Pairing a minibinder with the strand edge of a nucleotidyltransferase

An aspartate sits on an exposed strand of the target, a nucleotidyltransferase domain from Coriobacteriia, placing a negative charge among valines and leucines. An 86-residue minibinder lays its first strand alongside this one. Structures and outcomes here all come from computation, so treat them as plausible estimates rather than measurements.

Target sequence: MNHLRLIDILDSNLELFSQFDHVYLFGSALSASGLSAGSDIDLLLLYSKYSDQLVSGCEQISQKLGNETGRVVDLTVLGIDEERHVGFLDRISPHYRKIK

Starting binder: MKKKKKRFRFIIIGTGPPPGPIIHFKITYISGKDPEPKTVEYELPNVKPNYPDTARSLARAVARKNDDDDDVRFVITVTFKPPPDQ

Folding the sequences together gives this model.
């Protein structure tokens, strides 16, 4: 799988991310060498309001994208204010790609 | 040559209360050999802001206890708790 294929899969499944304000791809799948070596797909999902439905929504995302990519899809899910507290994007900058 | 690795899948969810002195991790997991979900809980002092990495480390320790499984799914919810009432 190459980057064009991965981006096409993510863009074709944007409805899966309807509960989230922002979605970022990060990790070794950003590099051509990592992607060709079979890297996991790492996503950061940011929400504005927590609900228990986020858990089932995340399971659907992981399963659907896992099936289409043939790879492990790992999700880190934070509230927008939590992400600012953790500093997640600052720590990985500039090695992320905004999907949504 | 790449050796086959155990497949760990992580969903780590911060549940959004304001930061407090105690971080509660609820780790729910399903292994490939047992369809029943299992739950393990940890509480740790909130001394580091990067608790998603801590959640992964705790889940990997749980997976080591189930070493004969090839495919383990983790759902980890993270909540901040106040100190116990004294």

The aspartate is target D74. Binder F10, I12 and G14 make backbone hydrogen bonds with target L75 and V77, and the binder's first helix rests nearby. Each round edits the working design, the best binder so far. Residues belong to the binder unless marked as the target's.

Q: In round 1, what do I13L and P19R do? Strand residue I13 lies against target V55 and V77, and loop residue P19 against target H85.

A: The pair is predicted to be neutral and is not kept. L13 meets target Y50, L54 and V77, while R19 finds no lasting partner. Leucine probably serves as a similar hydrophobic filler.

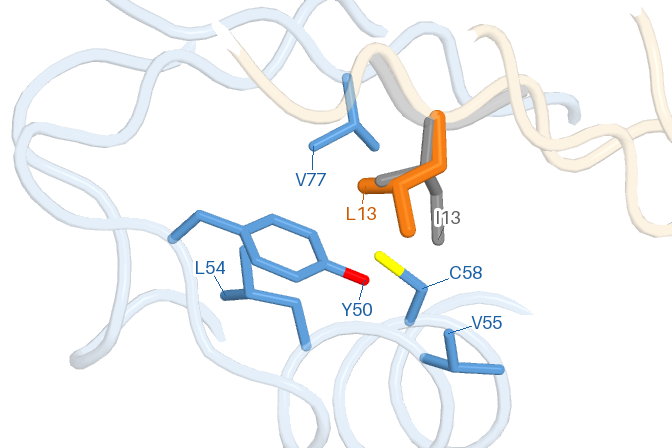
I13L, with the old side chain gray, the new one orange, and target Y50, L54, V55, C58 and V77 blue. Throughout, dashed lines are the polar contacts of just the one model drawn; some don't hold up in repeat predictions, and the text doesn't count them.

Q: How does round 2 fare with K2V, F10H and Y51L? Loop residue K2 has no regular contact, F10 rests on target D74, and helix residue Y51 touches target L78 and V86 and hydrogen-bonds to target E82.

A: It gives a much poorer predicted binder, which cannot be placed reliably on the target. Losing either large aromatic ring could be responsible.

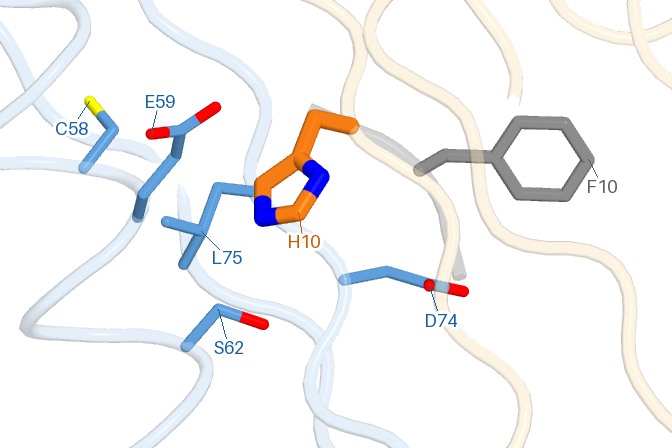
F10H, laid onto the earlier design's pose, near target S62, D74 and L75.

Q: Round 3 tries F10R and I13M, changing the strand residues against target D74 and against target V55 and V77. What follows?

A: The edits are predicted to be strongly deleterious, and no dependable complex emerges. Arginine might seem a natural partner for aspartate, but this combination offers no support for that idea.

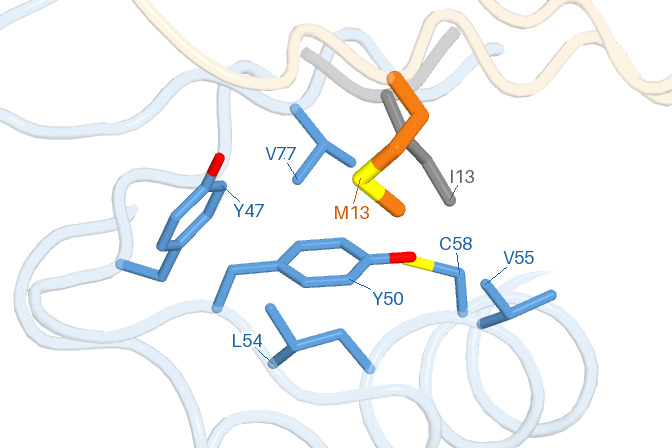
I13M among target Y47, Y50, V55 and V77.

Q: What about F8M, F10H and I13M in round 4? F8 only grazes target V72 and D74; along the same strand, F10 meets target D74 and I13 meets target V55 and V77.

A: This is a far poorer predicted binder, with an uncertain placement. Replacement of F10 links it to the previous two rounds, making that a reasonable suspect.

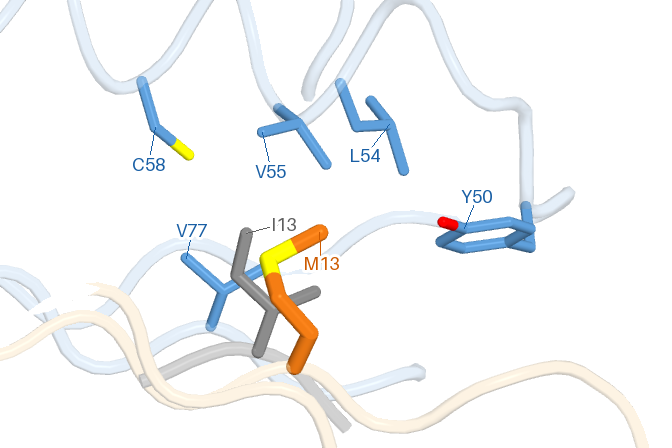
I13M beside target Y50, L54, V55, C58 and V77.

Q: Round 5 makes R7L and P49E. Strand residue R7 contacts target V72, and loop residue P49 contacts target V86. Does the prediction move?

A: The edits are predicted to be neutral and are left behind. L7 still meets target V72, and E49 brushes target R91. The valine apparently needs only a hydrocarbon neighbor, which arginine and leucine both supply.

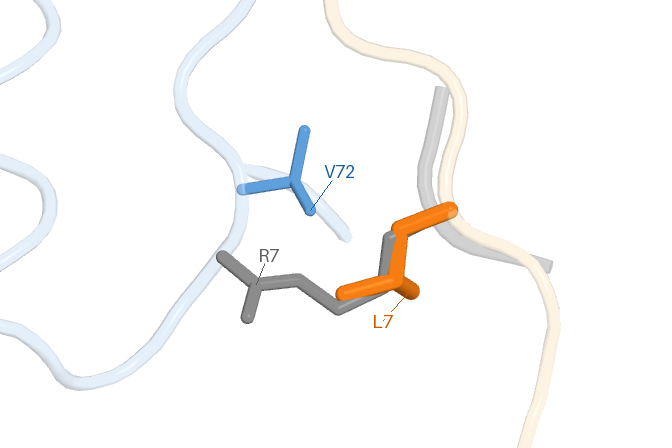
R7L next to target V72.

Q: What comes of I12F, P52I and V75K in round 6? I12 pairs its backbone with target L75 and V77, helix residue P52 sits on target T76, and V75, on the fourth strand, skims target V55 and E59.

A: The set is predicted to be strongly deleterious. F12 adds packing against target T76 and L78, I52 meets target L78 and F88, and K75 forms a salt bridge with target E59. Y51, however, loses target L78. The larger side chains may crowd that patch despite adding contacts.

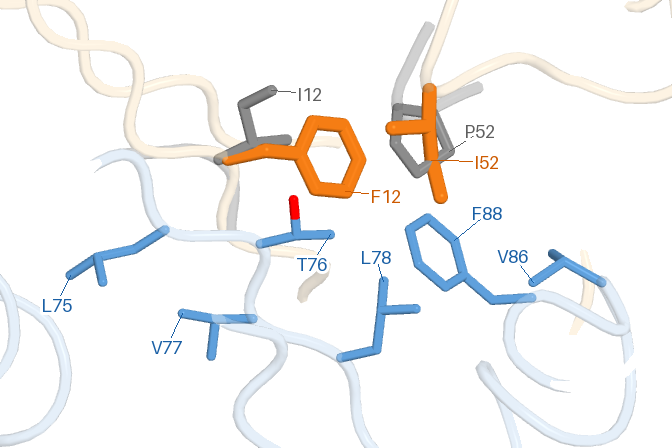
I12F and P52I around target T76, L78, V86 and F88.

Q: Round 7 brings F10Y, I13V and G14H. F10 contacts target D74, I13 contacts target V55 and V77, and the G14 backbone bonds to target Y47 and V77. What happens?

A: The variant is a much poorer predicted binder and has no trustworthy placement. A ring in place of glycine could obstruct strand pairing, though the other edits may contribute.

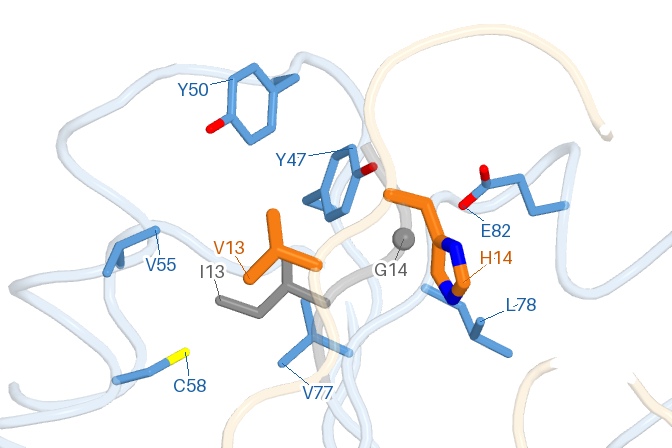
G14H and I13V near target Y47, V55, V77 and E82.

Q: How do K2P, R9A and V75T behave in round 8? K2 has no steady partner, strand residue R9 leans on target V72, and V75 lightly touches target V55 and E59.

A: They are predicted to be neutral, so the working design stays. P2 remains free, A9 makes only glancing contacts, and T75 hydrogen-bonds to target E59. The long R9 side chain seems dispensable, although gains and losses could cancel.

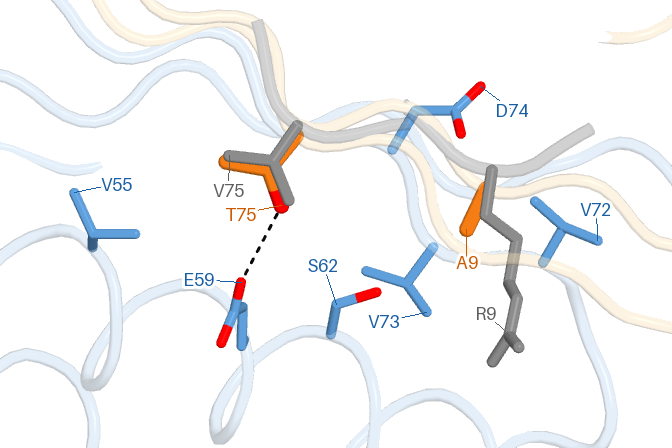
R9A and V75T with target E59, S62, V72 and D74.

Q: Round 9 combines R7L, I11Y and I12H on the first strand. R7 touches target V72, I11 nestles against target C58, E59 and L75, and I12 pairs with the target backbone. What is the result?

A: It is a far poorer predicted binder, without a reliable bound arrangement. Since R7L is tolerated in round 5, suspicion falls on the bulkier, more polar rings at 11 and 12.

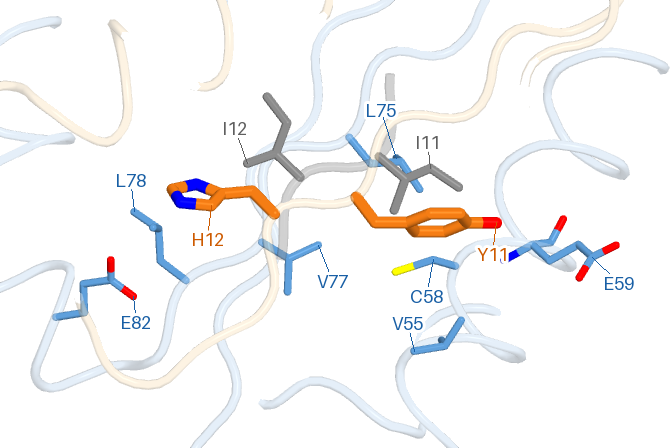
I11Y and I12H near target C58, E59, L75, V77 and L78.

Q: In round 10, what do F10H and R56N change? F10 lies against target D74, and helix residue R56 forms a salt bridge with it.

A: Together they are predicted to be strongly deleterious. H10 keeps the old contacts, but N56 loses the bridge. R7 and R9 leave target V72 and Y51 leaves target L78, while P49 and P52 gain target H85 and V86, respectively. The binder seems to shift, and either edit could cause that.

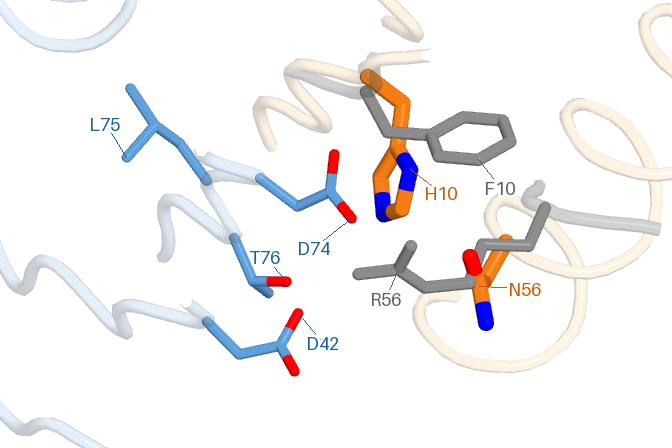
F10H and R56N beside target D42, D74, L75 and T76.

Q: Round 11 pairs P17L with V75T. Loop residue P17 has no stable contact, and V75 skims target V55 and E59. How does it compare?

A: This is a better predicted binder and becomes the working design. T75 hydrogen-bonds to target E59, R56 gains a salt bridge to target D42, and L17 stays unengaged. A hydroxyl suits glutamate, but the same bond appears in neutral round 8, so it does not fully explain the gain.

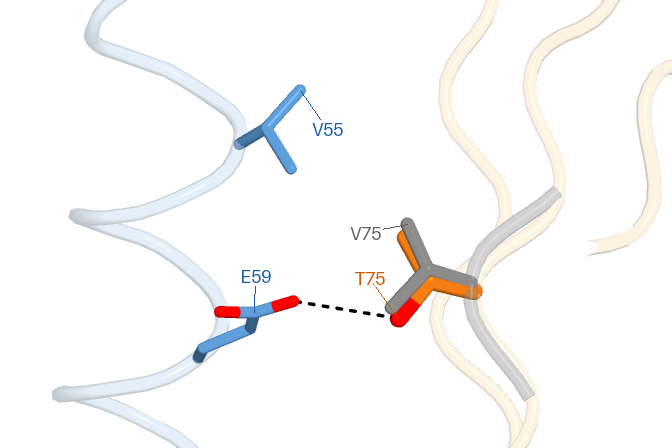
V75T facing target V55 and E59.

Q: What do R9P, Y42V and N50D do in round 12? R9 rests on target V72, Y42 on the third strand has no regular contact, and loop residue N50 now touches and hydrogen-bonds to target R91.

A: They yield a much poorer predicted binder. P9 meets target S62, V42 stays free, and D50 hardly reaches target R91, although R7 gains salt bridges to target D40 and D74. Proline lacks a backbone NH and may distort the first strand in a way that alanine does not.

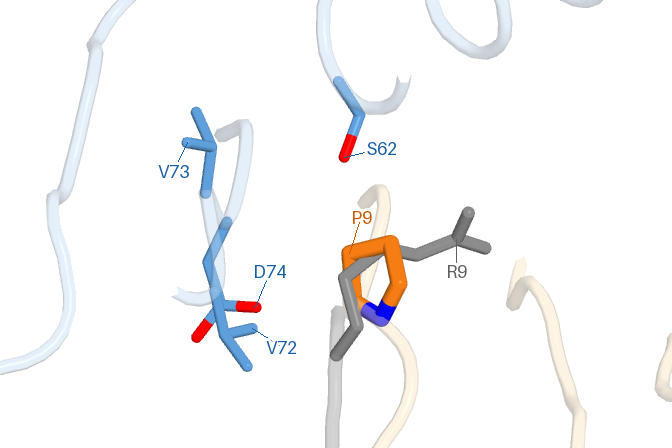
R9P near target S62, V72, V73 and D74.

Q: Round 13 tests R9F, T15V and P52L. R9 contacts target V72, loop residue T15 contacts target Y50, and P52 now meets target T76 and F88. What is expected?

A: The combination is predicted to be strongly deleterious. F9 and V15 keep their partners, but L52 trades target T76 for target L78. G16 loses its bond to target Y47, and N50 loses target R91. As in round 6, a large residue at 52 may displace its neighbors.

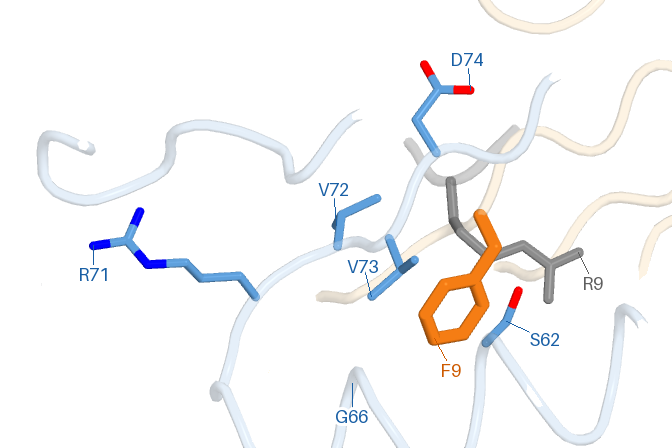
R9F beside target S62, R71, V72 and D74.

Q: And P49T with P52V in round 14? P49 now only brushes target V86, while P52 sits on target T76 and F88.

A: These edits are predicted to be neutral and are not adopted. T49 has no lasting contact, and V52 keeps both partners. Valine is probably compact enough for this spot.

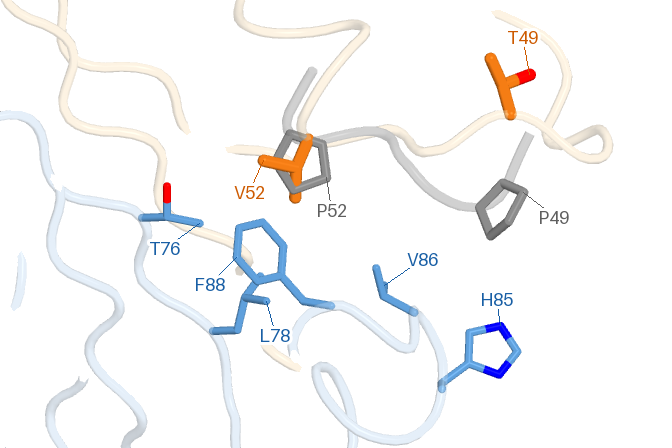
P52V and P49T near target T76, H85, V86 and F88.

Q: Round 15 joins P19V, N50D and P52V. P19 touches target H85, N50 bonds to target R91, and P52 meets target T76 and F88. How does it fare?

A: The set is predicted to be beneficial, and all three edits enter the working design. D50 forms a salt bridge with target R91, V52 keeps target T76, and V19 grazes target H85. L17 now reaches target D81 and P18 reaches target E82 and H85, while G16 loses its bonds to target Y47 and E82, and Y51 loses target L78. The charge pair and resettled loop plausibly help, but no edit earns sole credit.

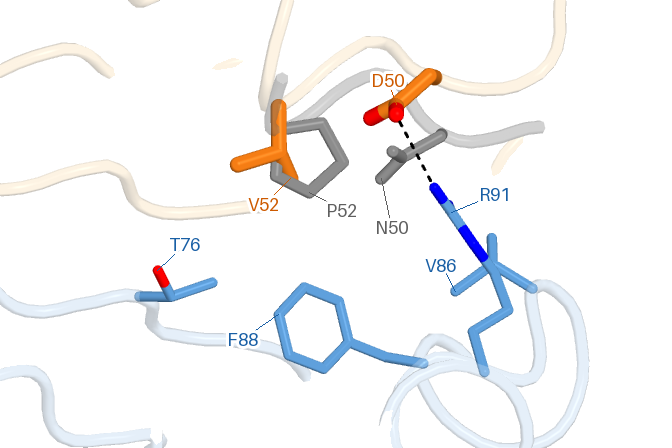
P52V and N50D with target T76, V86, F88 and R91.

Q: What follows from F8L, I23A and P37K in round 16? F8 skims target V72 and D74; I23 on the second strand and P37 in a loop lack steady contacts.

A: The variant is a comparable predicted binder and is set aside. L8 stays peripheral, and K37 brushes target E59. L17 gains target H85, P18 loses target E82 and V86, and R56 loses target D42. The edited positions probably contribute little.

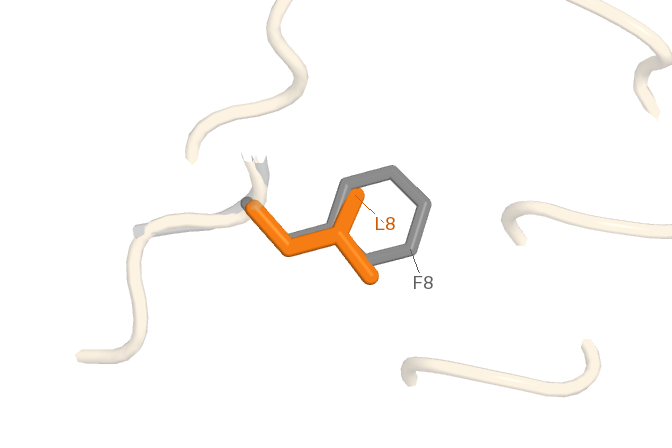
F8L, with no target residue close enough to be drawn.

Q: Round 17 makes F8L and R9S, where F8 grazes target V72 and D74 and R9 leans on target V72. What is the effect?

A: It is predicted to be neutral, leaving the working design unchanged. Both new residues touch the target strand only lightly, and R56 loses target D42. This stretch appears to accept smaller side chains.

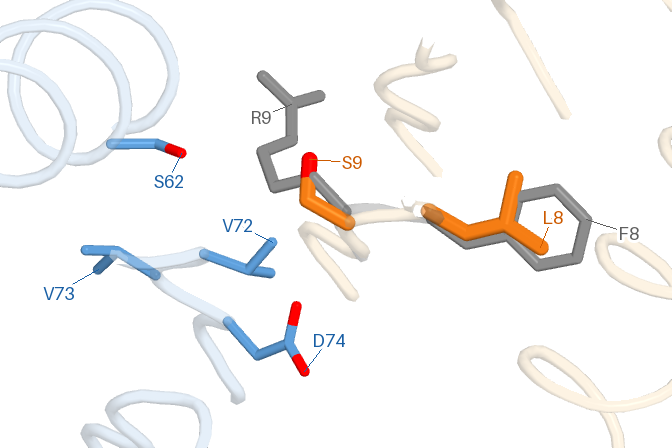
R9S and F8L alongside target S62, V72, V73 and D74.

Q: How about R9S, I30S and P49T in round 18? R9 contacts target V72, while I30 on the second strand and P49 currently have no regular partner.

A: These too are predicted to be neutral and are not retained. S9 makes faint contacts, and S30 and T49 make no lasting ones. P18 loses target E82 and R56 loses both salt bridges, which suggests those bridges are not essential here.

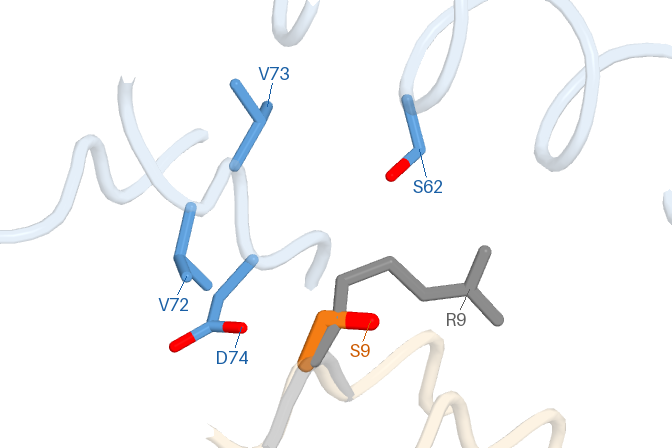
R9S near target S62, V72, V73 and D74.

Q: Round 19 applies F10Q, I12V and Y51W. F10 rests on target D74, I12 pairs with the target strand, and Y51 bonds to target E82 and touches target V86. What results?

A: The variant is a much poorer predicted binder. Backbone pairing survives, but Q10 no longer packs against target D74, and W51 gains target L78 while losing the hydrogen bond. D50 loses its salt bridge, P18 leaves target V86, and R56 exchanges target D42 for bonds to target L75 and T76. Losing the phenyl ring or the tyrosine hydroxyl may be the cause.

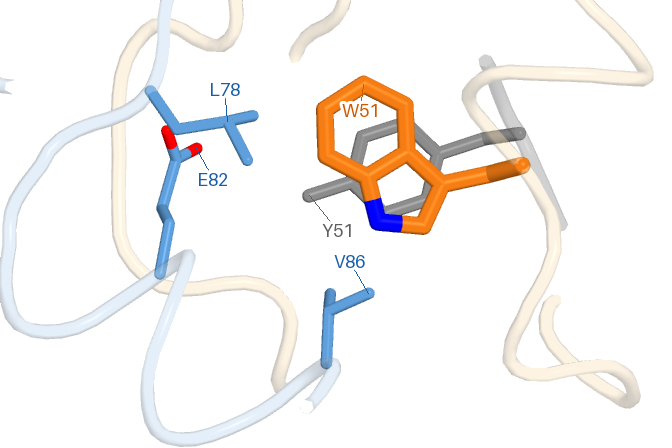
Y51W among target L78, E82 and V86.

The best design overall comes from round 15. It carries P17L, P19V, N50D, P52V and V75T, and is a better predicted binder than the start, with a confidently modelled interface.

Final binder: MKKKKKRFRFIIIGTGLPVGPIIHFKITYISGKDPEPKTVEYELPNVKPDYVDTARSLARAVARKNDDDDDVRFTITVTFKPPPDQ

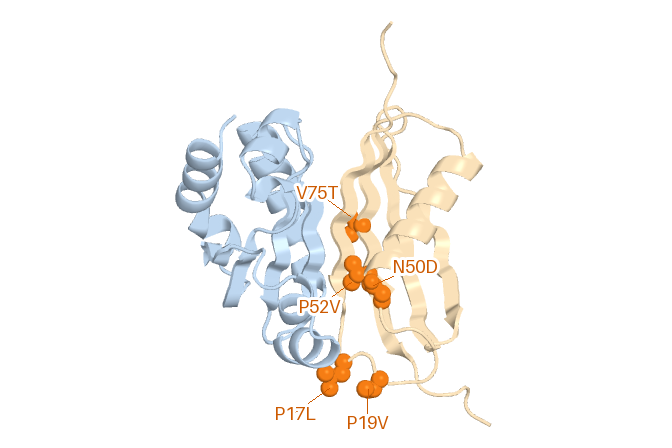
The final complex, with the target pale blue, the binder pale orange, and side chains that differ from the start as orange spheres.

Against this target, the predictions favor a binder strand paired with target L75 and V77. It carries phenylalanine at 10 against target D74, aliphatic side chains at 11 and 13 against the region around target V55 and C58, isoleucine at 12 and glycine at 14. Around that strand, they favor tyrosine at 51 for target E82, a compact residue at 52 for target T76, an acid at 50 for target R91, a hydroxyl at 75 for target E59, and nonpolar loop residues at 17 and 18 near target D81 and H85. Arginine at 56 complements target D42 and D74, though its bridges can lapse.

Positions 7, 8, 9 and 49 appear more forgiving. The predictions argue against replacing F10 or Y51, putting proline at 9, adding rings at 11, 12 or 14, or enlarging 52 to leucine or isoleucine. Each of these cautions is inferred from edits made in combination.